Shaping a nanobody against MinC

The target, from the bacterial septum site-determining protein MinC: MENNEKLQSLIKIIKQKRSYNNIDNNICYAKSIIINYHIRSGQQIYAKYSDLIVVNNVSNGAELIADGNIHIYGYMRGKALSGANGDKNCQIFCSKLYAELISIAGEYLVKDEIDKQFIGQASRIFLKRNLITIKQLS

The starting nanobody: QWQLVESGGGLVQAGGSLRLSCTASGFTIGSYFVGWYRQTAGNEREWVAFITSGGFTNYADSVKGRFTISRDNAKNTVYLQMNSLKPEDTAVYYCATDGSRYGGGRSWGQGTPVTVSS

Predicted starting complex, target first:
């Protein structure tokens, strides 16, 4: 019962946003953008209104930006910014965490602030009370 | 020594404008992520805007359309242009960077207070 009421509230918000933002076309989230190649230093990828899935490594000096979630199935050595449009519910997942920067909705940690226990580990990164939180991903 | 200095705060009427500056010394600010944050008494520091090393910018919903972040590498400075100010924008504003050359943390500036009167 409570979940149905919450769902109806979310539907109303989505409909209102569509009406308000009709100039930007439909508020229709795209399928995840999937990158199957190594993302190298100096490259920037922006997934607008989408999750970003990288099935390869990300070098130091590369920037991954997504309005949605970011998944890196590989070595994450660069910078990852999920929820880049301000969505605090977005997360970052990676197979091996070596990031220079991780950010969700403007909150961020730099490499030296990442607890050493997570370096090189499969990690889930999310906001808890506006604080970047890292959990080992199994 | 690497330092960030905020400036440009002050007292302004609602509907007015201010431009905040975040000036770096000891390092090149254009190579780094820079964020603007604000804090009111008794509350957590809140994100306002950021600019990445690659030039991507974004804003918190509460300021989108009113605030603009920009960078001037010749002056080693990141700006926050604040237009259509509201009393709710009253806070101490801080900038921070991912310049981890200090080896242990985020480089914070000292803050610049902004007061928006009705």
């Amino acid at each position: 019962m409570e979940n149905n009421e919450k769902l109806q509230s979310l539907i109303k918000i989505i409909k209102q946003k569509r009406s308000y933002n009709n100039i930007d076309n439909n508020i229709c989230y795209a399928k995840s953008i999937i990158i199957n190649y190594h993302i190298r230093s100096g490259q920037q990828i922006y997934a607008k209104y989408s999750d970003l899935i990288v099935v390869n490594n990300v070098s130091n000096g590369a920037e991954l930006i997504a309005d949605g979630n970011i998944h890196i199935y590989g070595y994450m050595r660069g910078k990852a910014l999920s929820g880049a449009n301000g969505d605090k519910n977005c997360q970052i997942f990676c197979s091996k965490l070596y990031a220079e920067l991780i950010s969700i909705a403007g909150e961020y940690l730099v490499k030296d602030e990442i607890d050493k226990q997570f370096i090189g580990q499969a990690s889930r990164i999310f906001l808890k009370r506006n604080l970047i939180t890292i959990k080992q991903l199994s | 020594q690497w330092q960030l200095v905020e400036s440009g705060g002050g007292l302004v009427q609602a509907g007015g404008s201010l431009r905040l500056s975040c000036t770096a010394s000891g390092f090149t600010i254009g190579s780094y992520f820079v964020g603007w944050y604000r804090q009111t008494a008794g509350n957590e520091r809140e994100w306002v805007a950021f600019i990445t090393s690659g030039g991507f910018t974004n804003y918190a919903d509460s300021v989108k359309g009113r605030f603009t972040i920009s960078r001037d590498n010749a002056k080693n400075t990141v700006y926050l242009q604040m237009n259509s100010l509201k009393p709710e924008d009253t806070a101490v504003y801080y900038c921070a960077t991912d310049g981890s050359r200090y080896g242990g943390g985020r480089s914070w500036g000292q803050g610049t207070p902004v007061t928006v009167s009705s």

All structures here were computed, and every effect on binding was judged from a prediction model's assessment of the interface, not measured. Numbering is sequential along each chain, not by an antibody scheme.

The site was largely a hydrophobic surface on MinC's strands. Phe33 in the nanobody's CDR1 rested on target Leu81, Leu101 and Tyr108. In CDR2, Phe50 met target Leu81 and Gly106, Phe56 covered target Tyr46, Ile65 and Ala84, and Thr52, Ser53 and Gly54 hydrogen-bonded to target Glu63. In CDR3, Asp98 and Arg106 formed salt bridges with target Lys79 and Glu113, respectively.

The first mutant changed the nanobody's phenylalanine 50 to serine and glycine 104 to arginine. It scored below the starting design. No reliable pose emerged. Serine was probably too small and polar to replace the ring against target Leu81, although the arginine, at a CDR3 position previously without steady contact, may also have interfered.

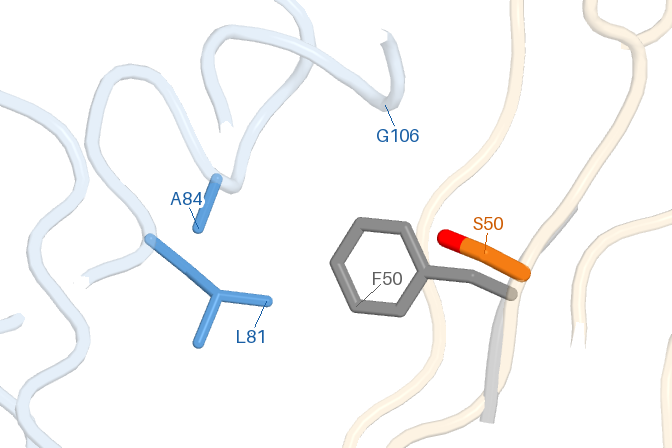
Phenylalanine 50 to serine, with the old side chain gray, the new one orange, and target Leu81, Ala84 and Gly106 blue. Only one of the repeated predictions is pictured each time, with dashes for its possible hydrogen bonds; the discussion ignores those that don't recur across predictions.

Next, asparagine 58 to glutamate in CDR2 was paired with aspartate 98 to leucine. Predicted affinity decreased sharply. Asn58 had hydrogen-bonded to the backbone of target Ala84, while Asp98 had touched target Leu101 as well as Lys79. Both sites changed charge, but the modelled complex was too uncertain to show which mattered.

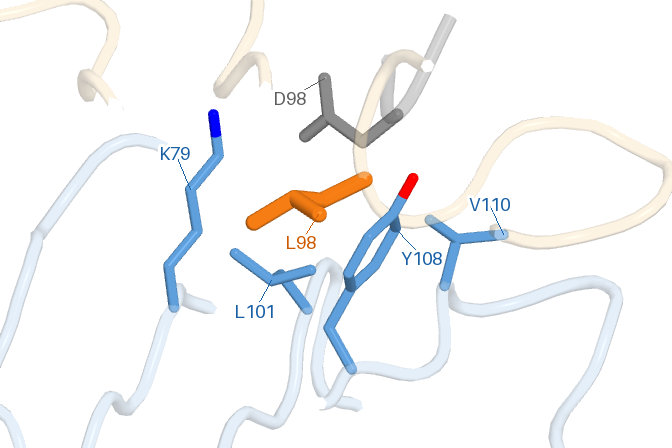
Aspartate 98 to leucine, laid onto the earlier pose, near target Lys79 and Leu101.

Serine 31 to asparagine in CDR1 came with asparagine 58 to glutamine. The calculation favored this mutant, which became the best design so far. Position 31 only grazed target Lys79 before and after. Gln58 traded the backbone hydrogen bond for packing against target Ala84 and Asn85, so its longer reach may have helped, though neither change was tested alone.

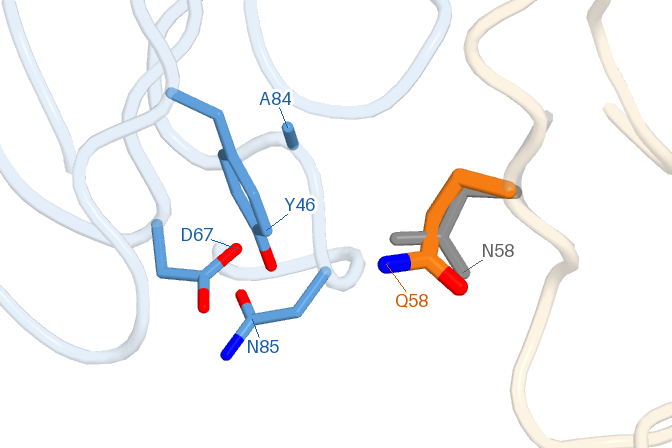
Asparagine 58 to glutamine beside target Ala84 and Asn85.

With those changes carried forward, phenylalanine 33 to serine was combined with aspartate 98 to glutamate. This mutant scored far below the best design so far. Its placement was unreliable. Serine plausibly left target Leu81, Leu101 and Tyr108 uncovered, while glutamate kept the charge facing target Lys79 but altered its reach.

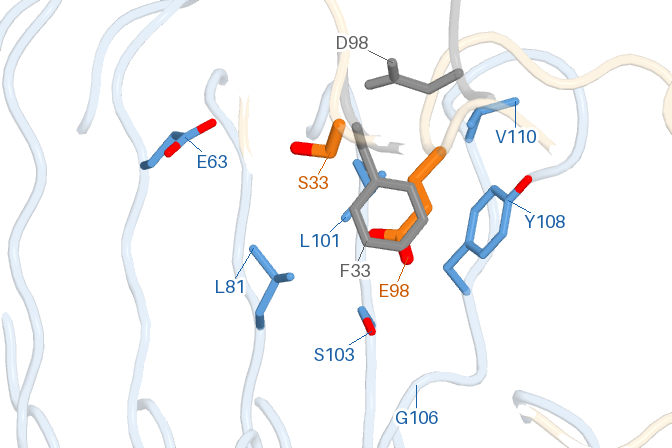
Phenylalanine 33 to serine and aspartate 98 to glutamate, laid onto the earlier pose, near target Leu81, Leu101 and Tyr108.

Another mutant changed phenylalanine 56 to tyrosine and glutamine 58 to threonine. Predicted affinity was much lower. With no dependable structure, the cause could only be inferred: tyrosine's hydroxyl may have suited the nonpolar contact with target Tyr46 and Ile65 poorly, and threonine may have fallen short of target Ala84 and Asn85.

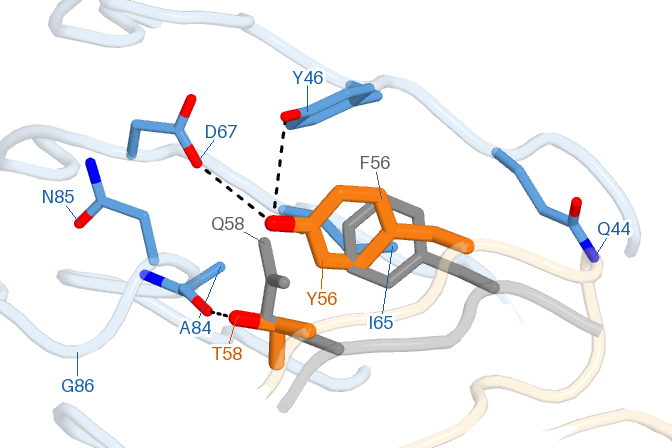
Phenylalanine 56 to tyrosine and glutamine 58 to threonine near target Tyr46, Ile65, Ala84 and Asn85.

Phenylalanine 33 to methionine accompanied phenylalanine 56 to isoleucine. The calculation strongly disfavored the pair. Met33 still reached target Leu101 and Tyr108 but lost Leu81, while Ile56 stayed on target Tyr46 and Ile65. Binder Thr52 and Gly54 also lost their hydrogen bonds to target Glu63. Hydrophobicity alone seemed insufficient, perhaps because flat rings helped seat the loops.

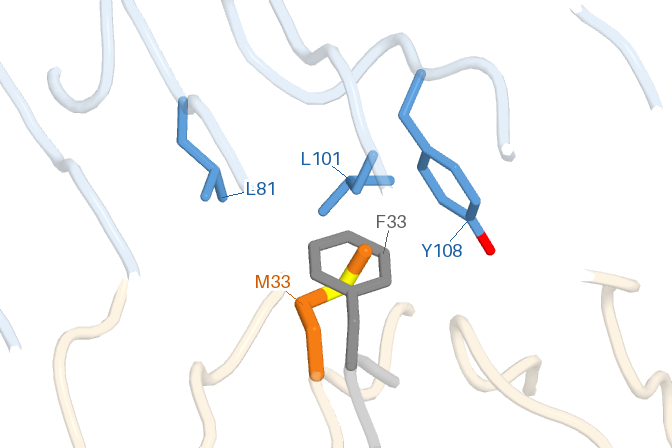
Phenylalanine 33 to methionine beside target Leu81, Leu101 and Tyr108.

Within CDR3, aspartate 98 to alanine was joined by glycine 104 to serine. Predicted affinity decreased greatly. Alanine could offer target Lys79 no polar partner, and serine may have restricted the loop where Gly104 had brushed target Asp112. No trustworthy pose was available to check either idea.

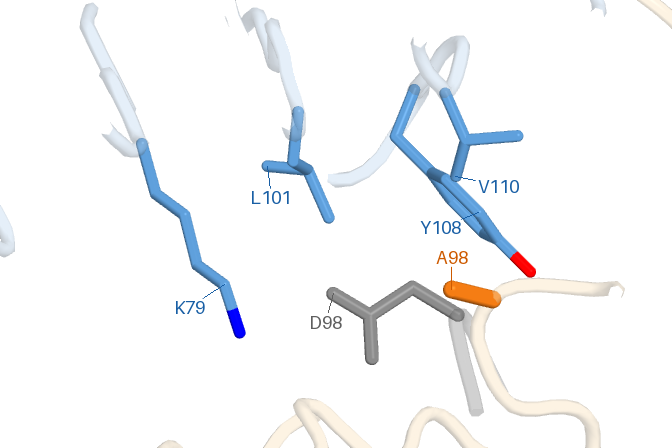
Aspartate 98 to alanine, laid onto the earlier pose, near target Lys79 and Leu101.

Glycine 54 to lysine and aspartate 98 to threonine followed. The mutant scored far below the best design so far. The original residues had supplied a backbone hydrogen bond to target Glu63 and the salt bridge to target Lys79. Lysine could in principle pair with that glutamate, but the model found no convincing arrangement.

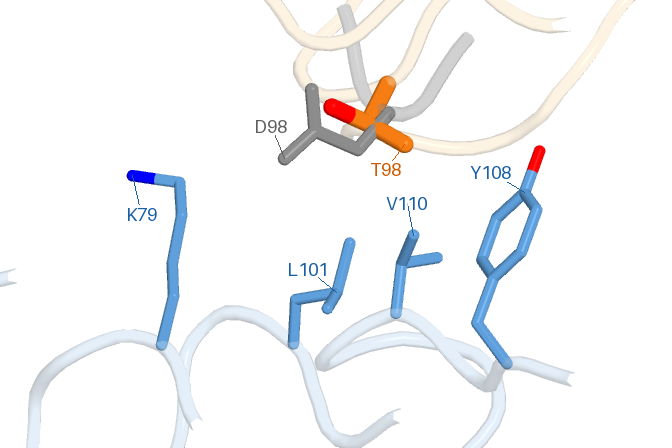
Aspartate 98 to threonine near target Lys79, Leu101 and Tyr108.

Phenylalanine 56 to tyrosine and aspartate 98 to glutamate were then tried together. Predicted affinity was again far lower. The nanobody could not be placed with confidence. Both changes were conservative, suggesting that the fit against target Tyr46 and Ile65, or beside target Lys79 and Leu101, tolerated little extra bulk.

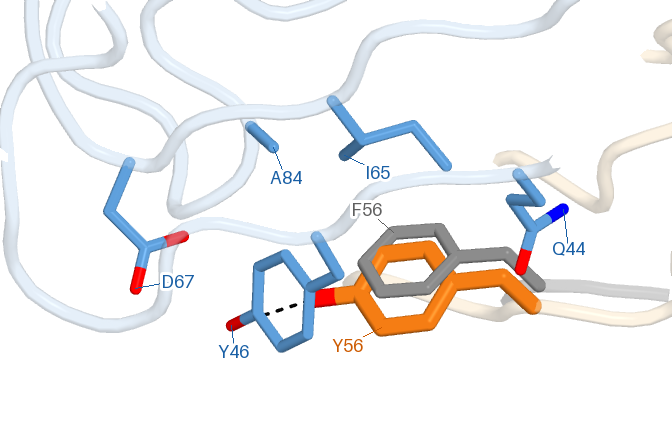
Phenylalanine 56 to tyrosine beside target Tyr46 and Ile65.

Phenylalanine 50 to tryptophan came with phenylalanine 56 to isoleucine. The calculation disfavored this mutant. Trp50 kept target Leu81 and Gly106 and added Ala84 and Ser103, and Ile56 retained its partners. However, binder Gly54 lost its bond to target Glu63, and binder Asp98 lost contact with target Leu101. Broader packing in one place may have disturbed the fit elsewhere.

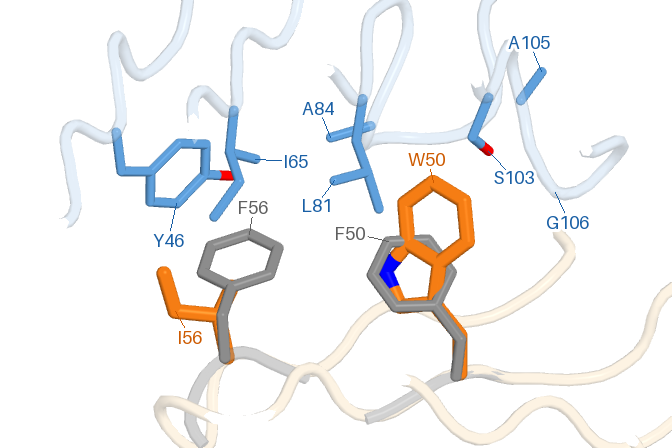
Phenylalanine 50 to tryptophan and phenylalanine 56 to isoleucine near target Tyr46, Ile65, Leu81 and Ser103.

The next mutant carried threonine 52 to alanine and phenylalanine 56 to tyrosine. Predicted affinity decreased steeply. Alanine removed the hydroxyl that had bonded to target Glu63, and the pose became uncertain. Every mutant with Tyr56 had fared badly, casting suspicion on that change too, without isolating it.

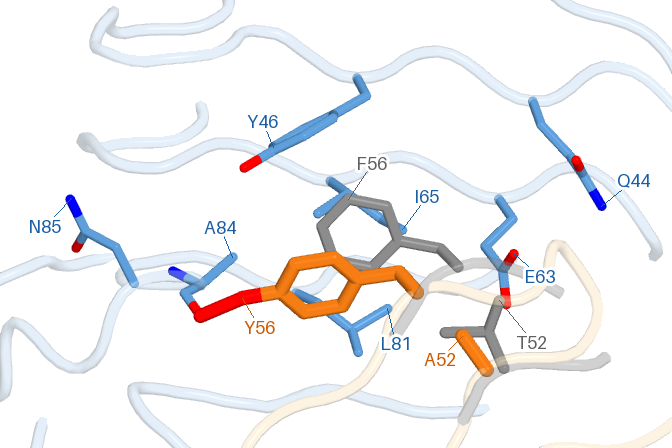
Threonine 52 to alanine and phenylalanine 56 to tyrosine near target Tyr46, Glu63 and Ile65.

Glycine 54 to phenylalanine was paired with glutamine 58 to asparagine. The pair scored far below the best design so far. It put a large ring where the backbone had bonded to target Glu63 and shortened the side chain lying against target Ala84 and Asn85. Without a credible pose, the contacts could not explain the loss.

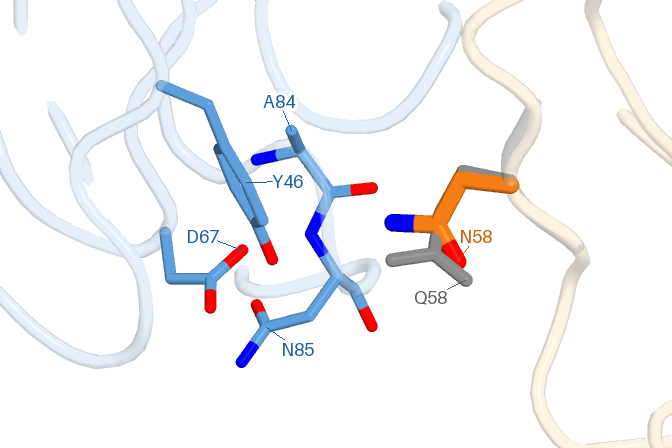
Glutamine 58 to asparagine, laid onto the earlier pose, near target Ala84 and Asn85.

Threonine 52 to histidine was combined with glycine 103 to histidine in CDR3. This mutant was strongly disfavored by the calculation. Its position on MinC was unresolved. Gly103 had made no lasting contact, so crowding where Thr52 had bonded to target Glu63 seemed likelier, though an altered CDR3 shape remained possible.

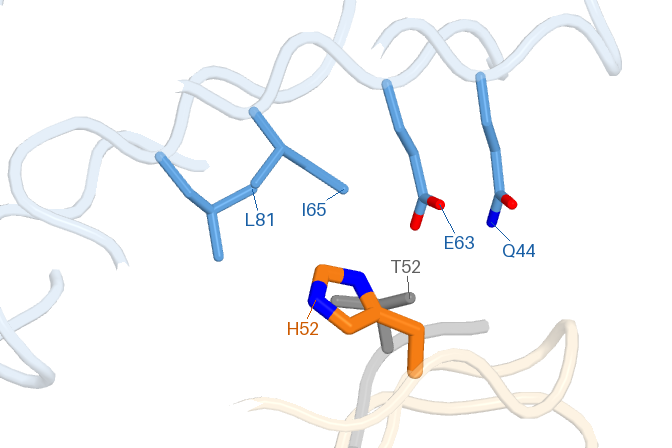
Threonine 52 to histidine near target Glu63, Ile65 and Leu81.

Glycine 54 to phenylalanine was next paired with glutamine 58 to glycine. Predicted affinity increased, making this the best design so far. Phe54 lay against target Gly42, Gln44 and Glu63, while Gly58 only skimmed target Ala84. The hydrogen bonds from binder positions 53 and 54 to target Glu63 disappeared. Only position 58 distinguished this from the earlier Phe54 mutant, so glycine suited this background much better than asparagine, perhaps by giving CDR2 room to settle.

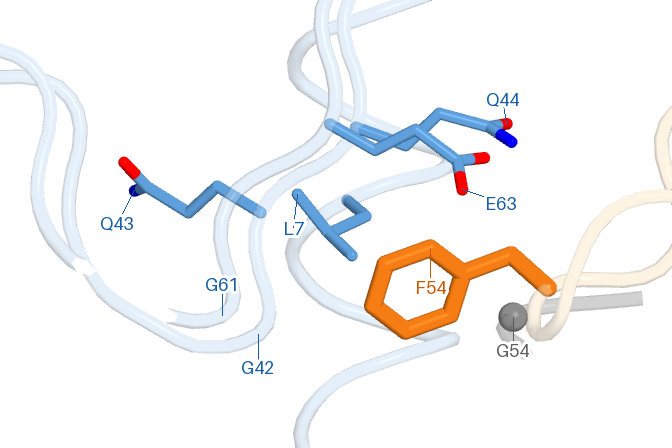
Glycine 54 to phenylalanine beside target Gly42, Gln44 and Glu63.

On that design, aspartate 98 to serine came with arginine 101 to histidine, both in CDR3. The mutant scored above the best design so far, and both changes were kept. Ser98 gave up the salt bridge to target Lys79 and lightly touched target Leu101, Tyr108 and Val110. Binder position 101 had no steady contact in either form. The contacts did not explain the gain, but the salt bridge was evidently dispensable here.

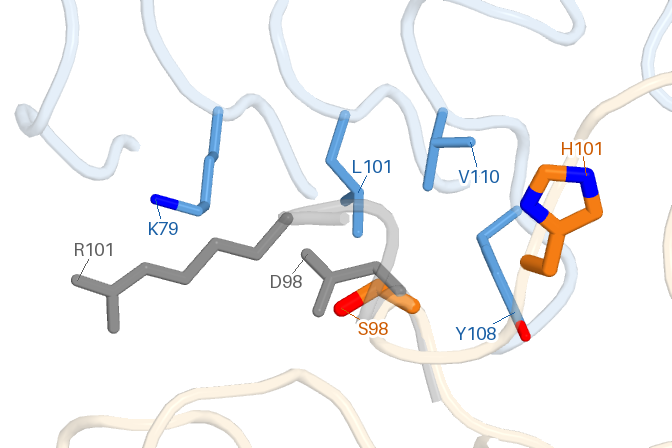
Aspartate 98 to serine and arginine 101 to histidine, with target Lys79, Leu101, Tyr108 and Val110.

This last mutant was the best overall: QWQLVESGGGLVQAGGSLRLSCTASGFTIGNYFVGWYRQTAGNEREWVAFITSFGFTGYADSVKGRFTISRDNAKNTVYLQMNSLKPEDTAVYYCATSGSHYGGGRSWGQGTPVTVSS

It carried Asn31, Phe54, Gly58, Ser98 and His101. Its predicted affinity was far higher than the starting design's, and its interface was modelled with confidence.

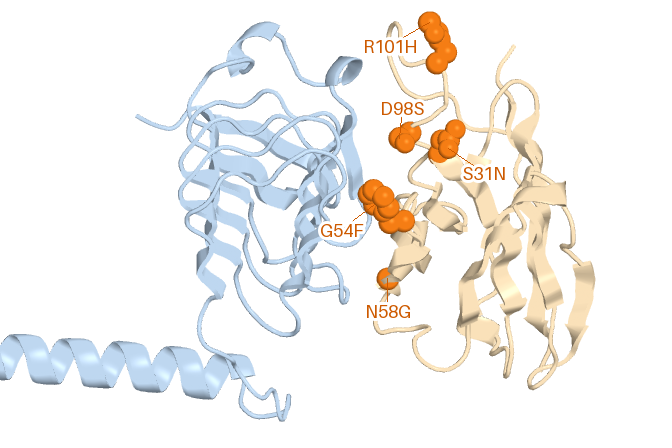
The final complex, with MinC pale blue, the nanobody pale orange and side chains differing from the start as orange spheres.

Overall, the predictions favored phenylalanines spread across MinC's strands: Phe33 on target Leu81, Leu101 and Tyr108, Phe50 on target Leu81, Ala84 and Gly106, and Phe56 on target Tyr46, Ile65 and Ala84. Phe54, on target Gln44 and Glu63, was favored when accompanied by Gly58. The best design also kept a compact Thr52 against target Glu63 and had a small, polar Ser98 alongside His101.

Other supporting contacts were never tested. Framework Trp47 rested on target Gly86, Ala105 and Gly106, binder Tyr37, Lys64 and Thr97 made hydrogen bonds, and binder Arg106 engaged target Tyr108 and Glu113.

The predictions argued against replacing the phenylalanines at binder positions 33, 50 and 56, even with similar residues, and against alanine or histidine at 52. Mutants with leucine, glutamate, alanine or threonine at 98 were also disfavored, all before Phe54 and Gly58 were adopted. Because the changes came in pairs, these preferences applied to combinations more securely than to any single residue.